# Designing a nanobody against a lipocalin-like protein, one step at a time

The target is a lipocalin-like protein from the bacterium *Breznakibacter xylanolyticus*.

Target sequence: MMKTIKMFGLLLMATLVFASCSKDDDDDAADVAGTKWETTYFYSYTKEGEYEDTDEYKTPTELKNEGEYEIIEFKSNKDFYIDNEKLGTWSQAGSTISVTIVYEGETIKKSFQISGNSITFNRDDSNKDTVYTETVIYTKMN

Starting nanobody, numbered sequentially along its chain: QVQLVESGGGLVQVGGSLRLSCVVSGSVAGFKSIGWYRQAPGKRREMVADILGKSLKRYAGSVKGRFTISRDNAKKTSYLQMNNVKPEDTGVYYCRLESWVDYWGQGTQVTVSS

Predicted structure:
Amino acid sequence: MMKTIKMFGLLLMATLVFASCSKDDDDDAADVAGTKWETTYFYSYTKEGEYEDTDEYKTPTELKNEGEYEIIEFKSNKDFYIDNEKLGTWSQAGSTISVTIVYEGETIKKSFQISGNSITFNRDDSNKDTVYTETVIYTKMN
Amino acid sequence: QVQLVESGGGLVQVGGSLRLSCVVSGSVAGFKSIGWYRQAPGKRREMVADILGKSLKRYAGSVKGRFTISRDNAKKTSYLQMNNVKPEDTGVYYCRLESWVDYWGQGTQVTVSS
């Protein structure tokens, strides 16, 4: 069974978001220090064997009800926070934001892409038996 | 910080039922999976059941048809219903949340006796 129509529709929505971020806010290198960003879009794709599913949340209500809403914060002292809890540190090189998290002796690194008032996080945690991909978009809070 | 708290373990007779709960507290979102692993004495920790993404339920072959996993998305809580338990189901059951990091609970003991 294919869910081709939903996947194509979801890709179009993601494209529209990127197009919106390319307007007159020409600040791909904009410093994120001292800023907060809230989740405004969640998408995931999951496939294993014959099971295939997509999940997409685009409203605050959906995001909160599904546990995907969060506020990320880039403190001026380089601390990285999620929902008012320190999780690690951040650094920025142009449009790439790198986050480093240390948890129980493990160092985990993630990167985000910033364009205008949007930050995008993409994850691919697939293995040989399972496809899992995720896209999260955060919007700058005032 | 994020904490995973398992509950519901204990002594259960062969053929009986037990329900495990895992409550996630703290600030975490955007997680790939939530589920259950177990470890018997002298054995490696193994996956029992989990939910990938929001709805893809996966089961180890040894528990398929007997165990049922579910979750409450808003509460970030996972449940493992264990029915028709067997001696080989004995072990420590751990909750796992795959998020920015892998979070693990401290485990809850399940002991199946005749």

Every structure and every binding outcome described here was computed, not measured in a laboratory.

## Leu52→Arg + Ser55→Thr

Both positions lie in the nanobody's second binding loop, CDR2. Leu52 rested against the target's Thr46 and Tyr132, while Ser55 hydrogen-bonded to the target's Asp53. The first substitution brought in a long, positively charged side chain; the second added only a methyl group.

Predicted binding was about the same, so the incumbent stayed as it was. Arg52 formed a salt bridge with the target's Asp125 but also sat near its Arg123, and Thr55 kept the bond to Asp53. Attraction to one charge and repulsion from the other may have roughly cancelled.

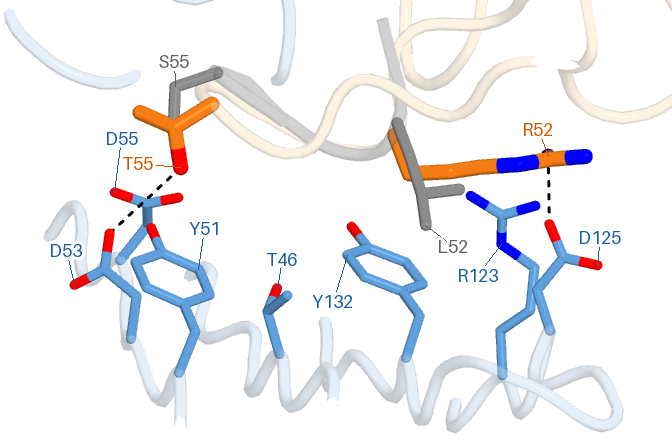
Arg52 and Thr55 (orange) over the original Leu52 and Ser55 (gray), with target residues (blue) including Thr46, Asp53, Arg123, Asp125 and Tyr132. Each close-up shows one of several predicted models, with close polar atoms joined by dashes; the text goes by what most predictions agree on, which may be fewer bonds.

## Gly30→Ser + Leu52→Gly

Gly30, in the first binding loop (CDR1), made a hydrogen bond from its backbone to the target's Glu68. Leu52 again offered its greasy side chain to Thr46 and Tyr132. This step put a small polar group at 30 and removed the side chain at 52.

The pair was predicted to diminish binding, and neither substitution was kept. The nanobody shifted on the target, Ser30 made only faint contact near Gly67, Tyr69 and Glu70, and Gly52 had no lasting contact at all. With no side chain, Gly52 could not replace leucine's packing, which probably contributed.

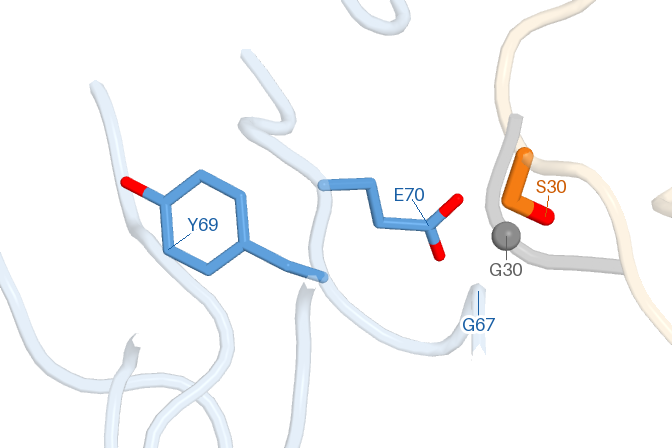
Ser30 in its new pose, with the earlier binder laid over it, near the target's Gly67, Tyr69 and Glu70.

## Gly30→Asp + Leu52→Glu

The same two positions changed again, this time to acidic residues. The incumbent still had Gly30's backbone bond to Glu68 and Leu52's contacts with Thr46 and Tyr132.

Predicted binding was weaker, and the incumbent held. Asp30 did find a partner, forming a salt bridge with the target's Arg123 and touching Phe121, but it also came close to the target's Glu134. Glu52 kept Tyr132 and lost Thr46. Repulsion between Asp30 and Glu134 may have offset the new salt bridge, though the two substitutions cannot be separated.

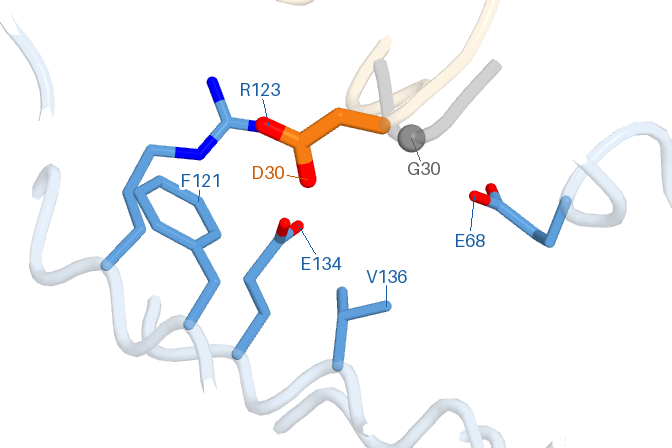
Asp30 in place of Gly30, with the target's Glu68, Phe121, Arg123, Glu134 and Val136.

## Lys54→His + Glu98→Asp

Lys54, in CDR2, paired its charge with the target's Glu68, hydrogen-bonded to the backbone of Glu66, and lay along Asp55 and Tyr57. Glu98, in the third binding loop (CDR3), sat at the margin near Arg123. Histidine is shorter than lysine and has an aromatic ring; aspartate keeps glutamate's charge on a shorter arm.

This pair was predicted to boost binding, and both substitutions were carried forward. His54 hydrogen-bonded to Glu68 and nestled among Phe42, Asp55, Tyr57 and Glu66. Asp98 ended up near the target's Asp125, a like charge that offers no obvious benefit. A ring that is also polar may suit this mix of aromatic and acidic neighbors, but the step does not show which substitution mattered.

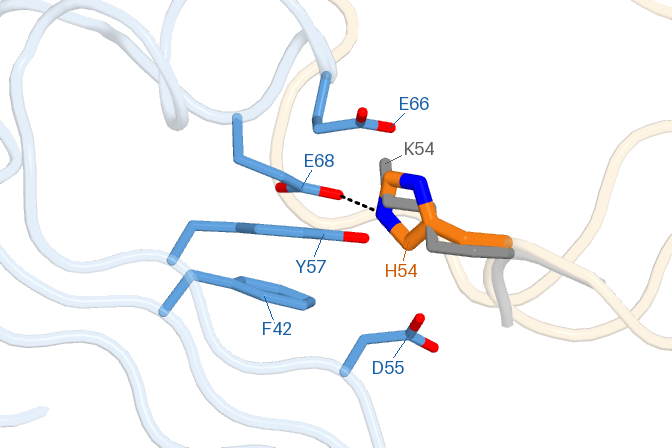
His54 in place of Lys54, among the target's Phe42, Asp55, Tyr57, Glu66 and Glu68.

## His54→Asn + Trp100→Leu

His54 now had the contacts just described. Trp100, in CDR3, lay against the target's Lys110. The substitutions gave a smaller polar side chain at 54 and a smaller, non-aromatic one at 100.

The modelled interaction became far weaker, and the incumbent was retained. The pose shifted: Asn54 bonded to Asp53 and Asp55, while Leu100 settled among Glu70, Ile82, Phe112 and Phe121. Leucine still had greasy neighbors, so the loss may reflect its smaller surface, the missing histidine ring, or both.

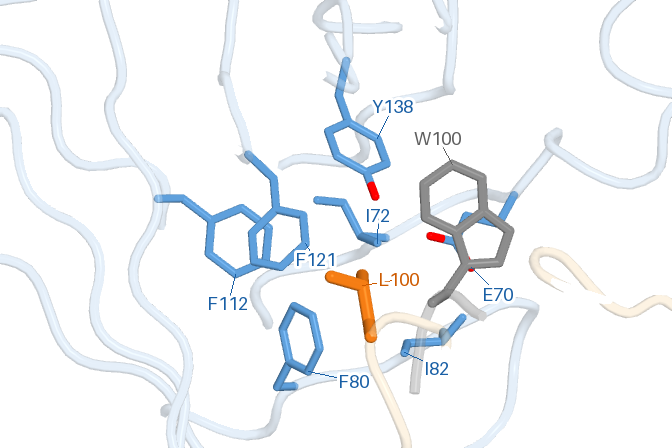
Leu100 in its new pose, with the earlier binder laid over it, near target residues including Glu70, Ile82, Phe112 and Phe121.

## Gly26→Arg + Trp100→Asp

Gly26, at the start of CDR1, only grazed the target's Glu85. Trp100 was still in contact with Lys110. Here a bulky positive residue entered at 26, and a small negative one replaced the tryptophan.

Binding was predicted to be far weaker, leaving the incumbent in place. The model found no reliable placement for this variant, so its contacts cannot be read. Aspartate lacks tryptophan's broad aromatic surface, a plausible part of the problem, but Arg26 could also have contributed.

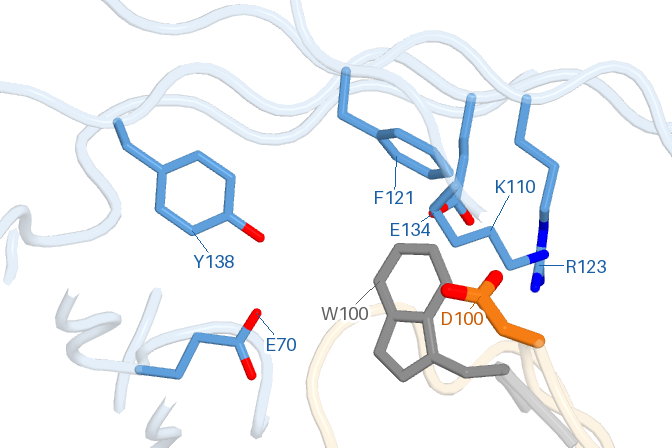
Asp100 laid onto the earlier design's pose, with the target's Glu70, Lys110, Phe121, Arg123, Glu134 and Tyr138.

## Lys32→Ser + His54→Lys

Lys32, in CDR1, hydrogen-bonded to the backbone of the target's Asp125 and leaned on Tyr132. His54 kept its cluster of aromatic and acidic neighbors. One substitution shortened the side chain at 32; the other returned lysine to 54.

The prediction was essentially level, and the incumbent did not change. Ser32 turned to Glu68 for a hydrogen bond, and Lys54 touched only Asp55, also bonding to it through its backbone. Histidine's fuller set of contacts therefore did not translate into a clear predicted advantage here, and the contacts do not explain why.

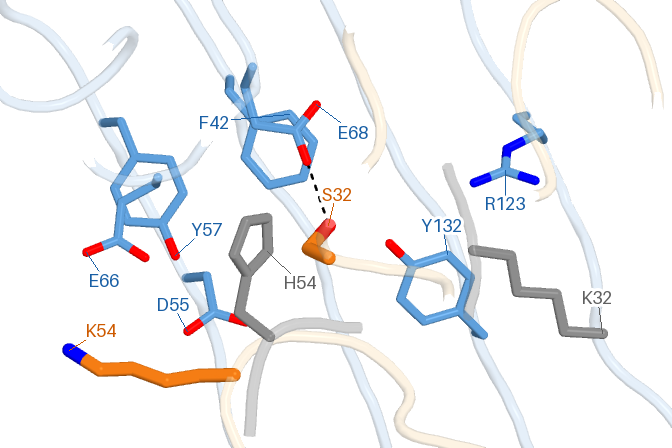
Ser32 and Lys54 in place of Lys32 and His54, with target residues including Asp55, Glu66, Glu68, Arg123 and Tyr132.

## Leu56→Ser + Ser99→Asp

Leu56, in CDR2, sat against the target's Tyr51. Ser99, in CDR3, gave a backbone hydrogen bond to Arg123. The step made position 56 polar and position 99 negative.

It was predicted to bind more weakly, so neither substitution advanced. Ser56 swapped Tyr51 for a hydrogen bond to Thr46, while Asp99 lost the link to Arg123 and came near the target's Glu70. Two negative charges in proximity are a likely penalty, although losing leucine's greasy surface may matter too.

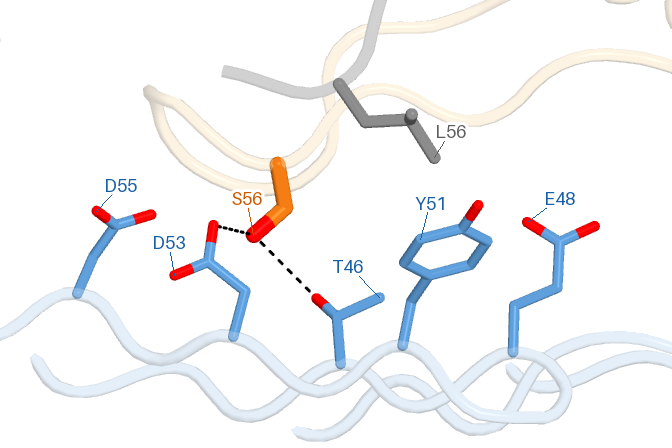
Ser56 in place of Leu56, with the target's Thr46, Glu48, Tyr51, Asp53 and Asp55.

## Leu56→Met + Tyr103→Ser

Leu56 was again the residue touching Tyr51. The binder's Tyr103, in CDR3, stacked up against the target's own Tyr103. Methionine is flexible but still greasy; serine removes the aromatic ring.

Predicted binding was weaker, and the incumbent remained. The pose moved, Met56 reached Thr46 and Glu48, and Ser103 had little hold on the target's Tyr103. Serine is too small to replace a tyrosine ring, which may account for some of the loss.

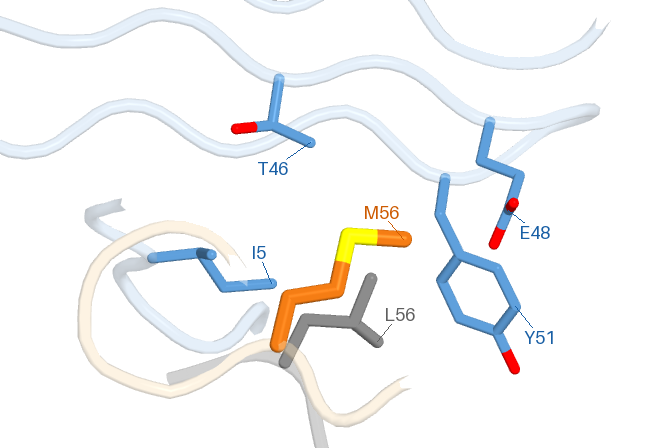
Met56 in place of Leu56, with the target's Ile5, Thr46, Glu48 and Tyr51.

## Leu56→Val + Tyr103→Asn

The same two contacts were at stake: Leu56 with the target's Tyr51, and the binder's Tyr103 with the target's Tyr103. Valine is a shorter greasy residue, and asparagine is polar without a ring.

This version, too, was predicted to bind more weakly and was not adopted. Val56 contacted Thr46 instead of Tyr51. Asn103 did form a hydrogen bond with the target's Tyr103, but that may not have made up for the lost aromatic surface.

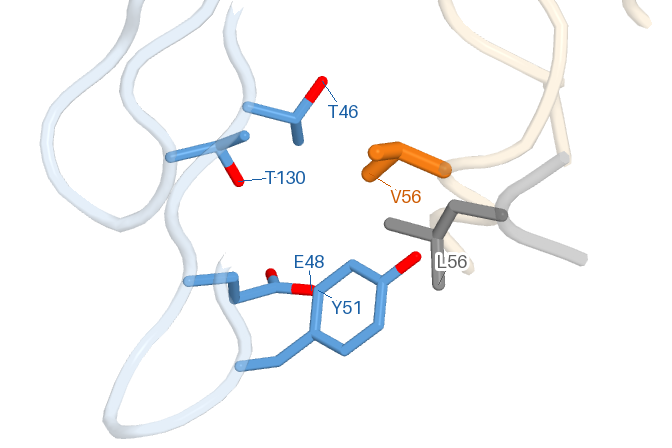
Val56 in place of Leu56, with the target's Thr46, Glu48, Tyr51 and Thr130.

## His54→Asp + Trp100→Met

His54 sat beside the target's acidic Asp55, Glu66 and Glu68, and Trp100 met Lys110. The substitutions placed a negative charge at 54 and a flexible, non-aromatic side chain at 100.

The predicted interaction weakened greatly, and the incumbent stood. No trustworthy pose emerged, so there are no new contacts to interpret. An acidic residue facing acidic neighbors is a likely source of repulsion, but the tryptophan was lost in the same step.

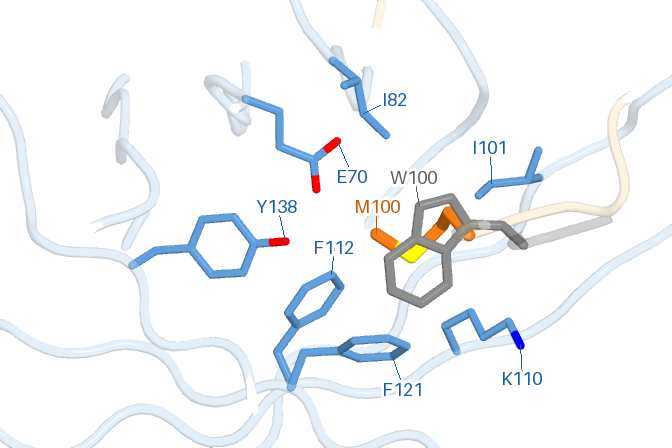
Met100 in place of Trp100, with target residues including Glu70, Ile82, Lys110, Phe112 and Phe121.

## Gly30→Phe + Tyr103→Ser

In the incumbent, Gly30's backbone bonded to both Glu68 and Arg123 of the target. The binder's Tyr103 still faced the target's Tyr103. Here a large greasy ring was added at 30 while another ring was removed at 103.

Binding was predicted to diminish, and the incumbent was unchanged. Phe30 merely brushed Gly67, without the former backbone bonds, and Ser103 again made little contact. A purely greasy ring may be a poor substitute for those polar links.

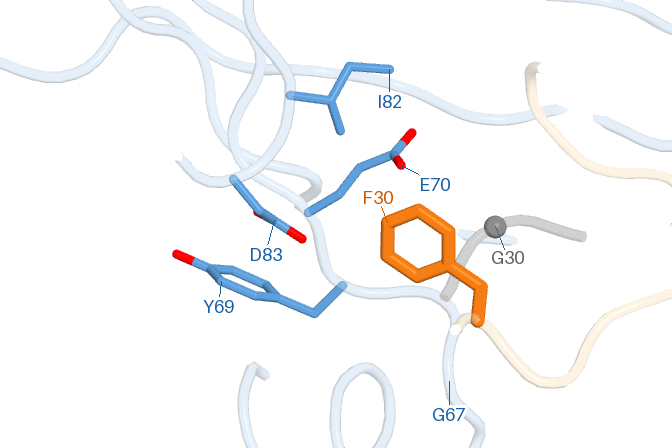
Phe30 in its new pose, with the earlier binder laid over it, near the target's Gly67, Tyr69, Glu70, Ile82 and Asp83.

## Arg58→Tyr + Tyr103→Phe

Arg58, in CDR2, formed a salt bridge with the target's Glu48. At 103, the substitution removed only tyrosine's hydroxyl and left the ring.

The pair was predicted to bind far more weakly, so the incumbent was kept. Tyr58 still touched Glu48 and Phe103 still packed against the target's Tyr103. The lost salt bridge is the clearest change, since tyrosine carries no positive charge, but the missing hydroxyl cannot be excluded.

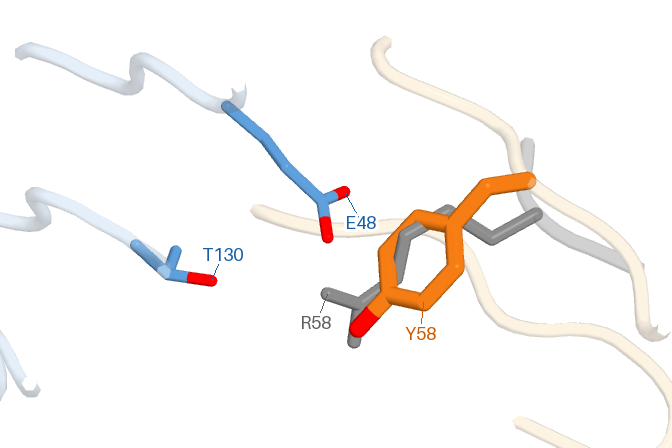
Tyr58 in place of Arg58, with the target's Glu48 and Thr130.

## Lys32→Phe + Ser99→Asn

Lys32 held the backbone of Asp125 and lay against Tyr132; Ser99's backbone bonded to Arg123. The substitutions introduced a greasy ring at 32 and a larger polar side chain at 99.

Predicted binding was weaker, and neither substitution was retained. Phe32 moved against Arg123, and Asn99 only skimmed Lys110 and Arg123. Losing lysine's contacts is not a sufficient explanation, because Ser32 had lost them too, in a pair predicted to be level.

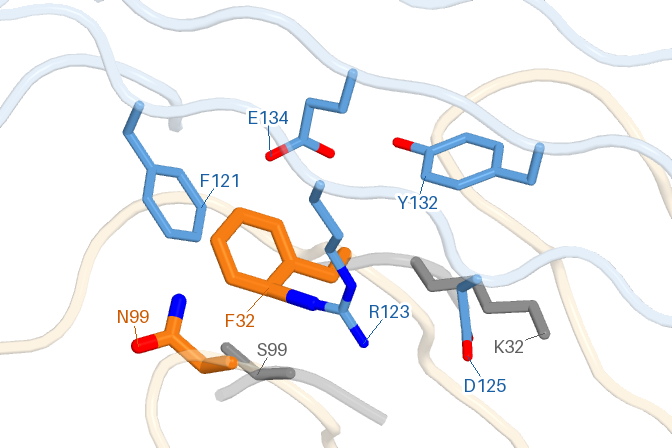
Phe32 and Asn99 in place of Lys32 and Ser99, with the target's Phe121, Arg123, Asp125, Tyr132 and Glu134.

## Ser27→Arg + Tyr103→Leu

Ser27, in CDR1, hydrogen-bonded to the target's Asp83 and touched Ile82. The binder's Tyr103 kept its place against the target's Tyr103. One substitution added length and positive charge; the other replaced a ring with a branched greasy chain.

The modelled interaction became weaker, and the incumbent persisted. Arg27 lay along Ile82 and Leu87 without engaging Asp83, while Leu103 touched the target's Tyr103 and Glu104. The lost hydrogen bond to Asp83 may have contributed, but the pairing leaves the cause open.

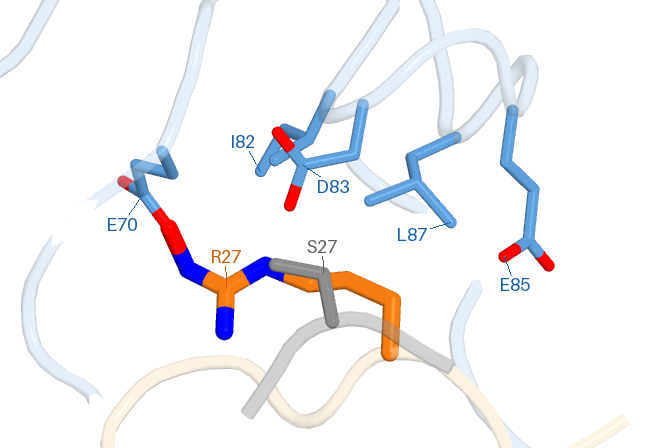
Arg27 in place of Ser27, with the target's Glu70, Ile82, Asp83, Glu85 and Leu87.

## Gly30→His + Phe31→Ile

Gly30 contributed its backbone bonds to Glu68 and Arg123. Next to it in CDR1, Phe31 lay loosely near Arg123, Tyr132 and Glu134. The step put a polar ring at 30 and a smaller greasy residue at 31.

It was predicted to bind more tightly, and both substitutions joined the incumbent. His30 kept both backbone bonds, added hydrogen bonds to Glu70, Glu134 and Tyr138, and packed against Phe121 and Val136. Ile31 gained backbone bonds to Glu68 and Tyr132. Histidine's mix of polarity and aromaticity probably suits this spot, though Ile31 may share the credit.

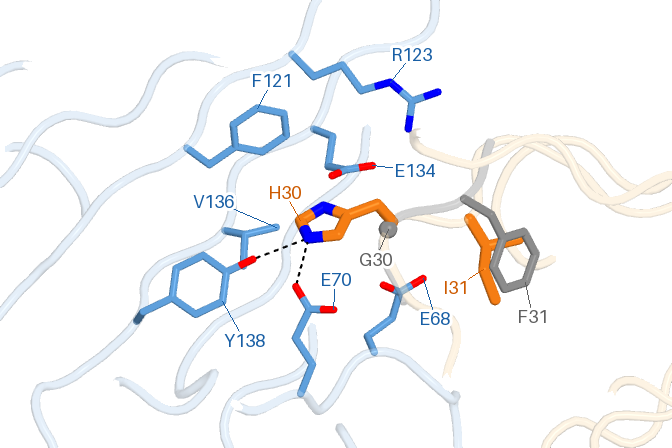
His30 and Ile31 in place of Gly30 and Phe31, with target residues including Glu68, Glu70, Phe121, Arg123, Glu134 and Tyr138.

## The final design

The last incumbent was the best design overall, with predicted binding far stronger than the start's. It carries four substitutions: Gly30→His, Phe31→Ile, Lys54→His and Glu98→Asp.

Final nanobody: QVQLVESGGGLVQVGGSLRLSCVVSGSVAHIKSIGWYRQAPGKRREMVADILGHSLKRYAGSVKGRFTISRDNAKKTSYLQMNNVKPEDTGVYYCRLDSWVDYWGQGTQVTVSS

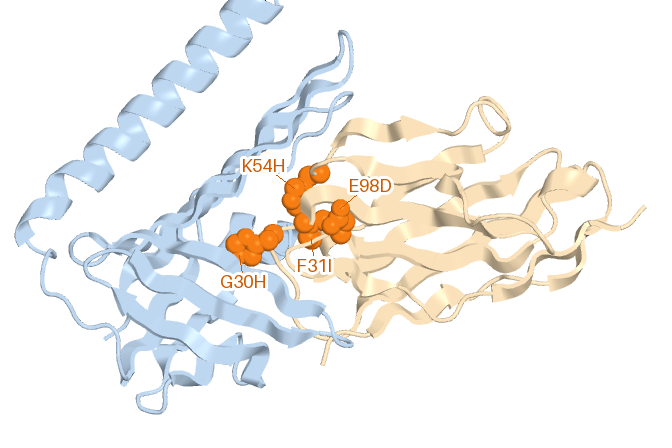
The whole final complex, with the target in pale blue, the binder in pale orange, and side chains that differ from the start as orange spheres.

## What this target wants from a binder

The predictions favor a polar aromatic residue at 30, where histidine can meet Glu70, Glu134 and Tyr138 while packing against Phe121. Serine, aspartate and phenylalanine at 30 all appeared in weaker pairs. At 54, beside Asp55, Glu66 and Glu68, histidine looks suitable and lysine may serve nearly as well. Asparagine and aspartate appeared there only in much weaker pairs, both of which also lost Trp100.

In CDR3, the predictions favor keeping Trp100, whose broad ring covers a largely greasy patch including Phe80, Ile82, Ile101 and Phe112. Leucine, methionine and aspartate all coincided with large predicted losses, though never alone. Tyr103 also seems worth keeping against the target's Tyr103: every replacement fell in a weaker pair. Ser99 is best left alone on similar evidence, and an acid there risks meeting Glu70.

In CDR2, Arg58 is favored for its salt bridge with Glu48, and Leu56 for its greasy side chain, again from paired evidence. A greasy residue at 52 is a sound default; arginine was tolerated, whereas glycine and glutamate came in weaker pairs. Position 55 needs a small hydroxyl residue to reach Asp53, and serine or threonine appears to do. In CDR1, Ser27 suits Asp83, while position 32 is less settled: serine was tolerated in its pair, but phenylalanine was not.

The broadest caution is against placing negative charge near the target's many acidic residues. Asp98 is a reminder that this is not absolute, since it sits near Asp125 in the best predicted design. Because every step changed two residues, testing these substitutions singly would be the natural way to sharpen the lessons.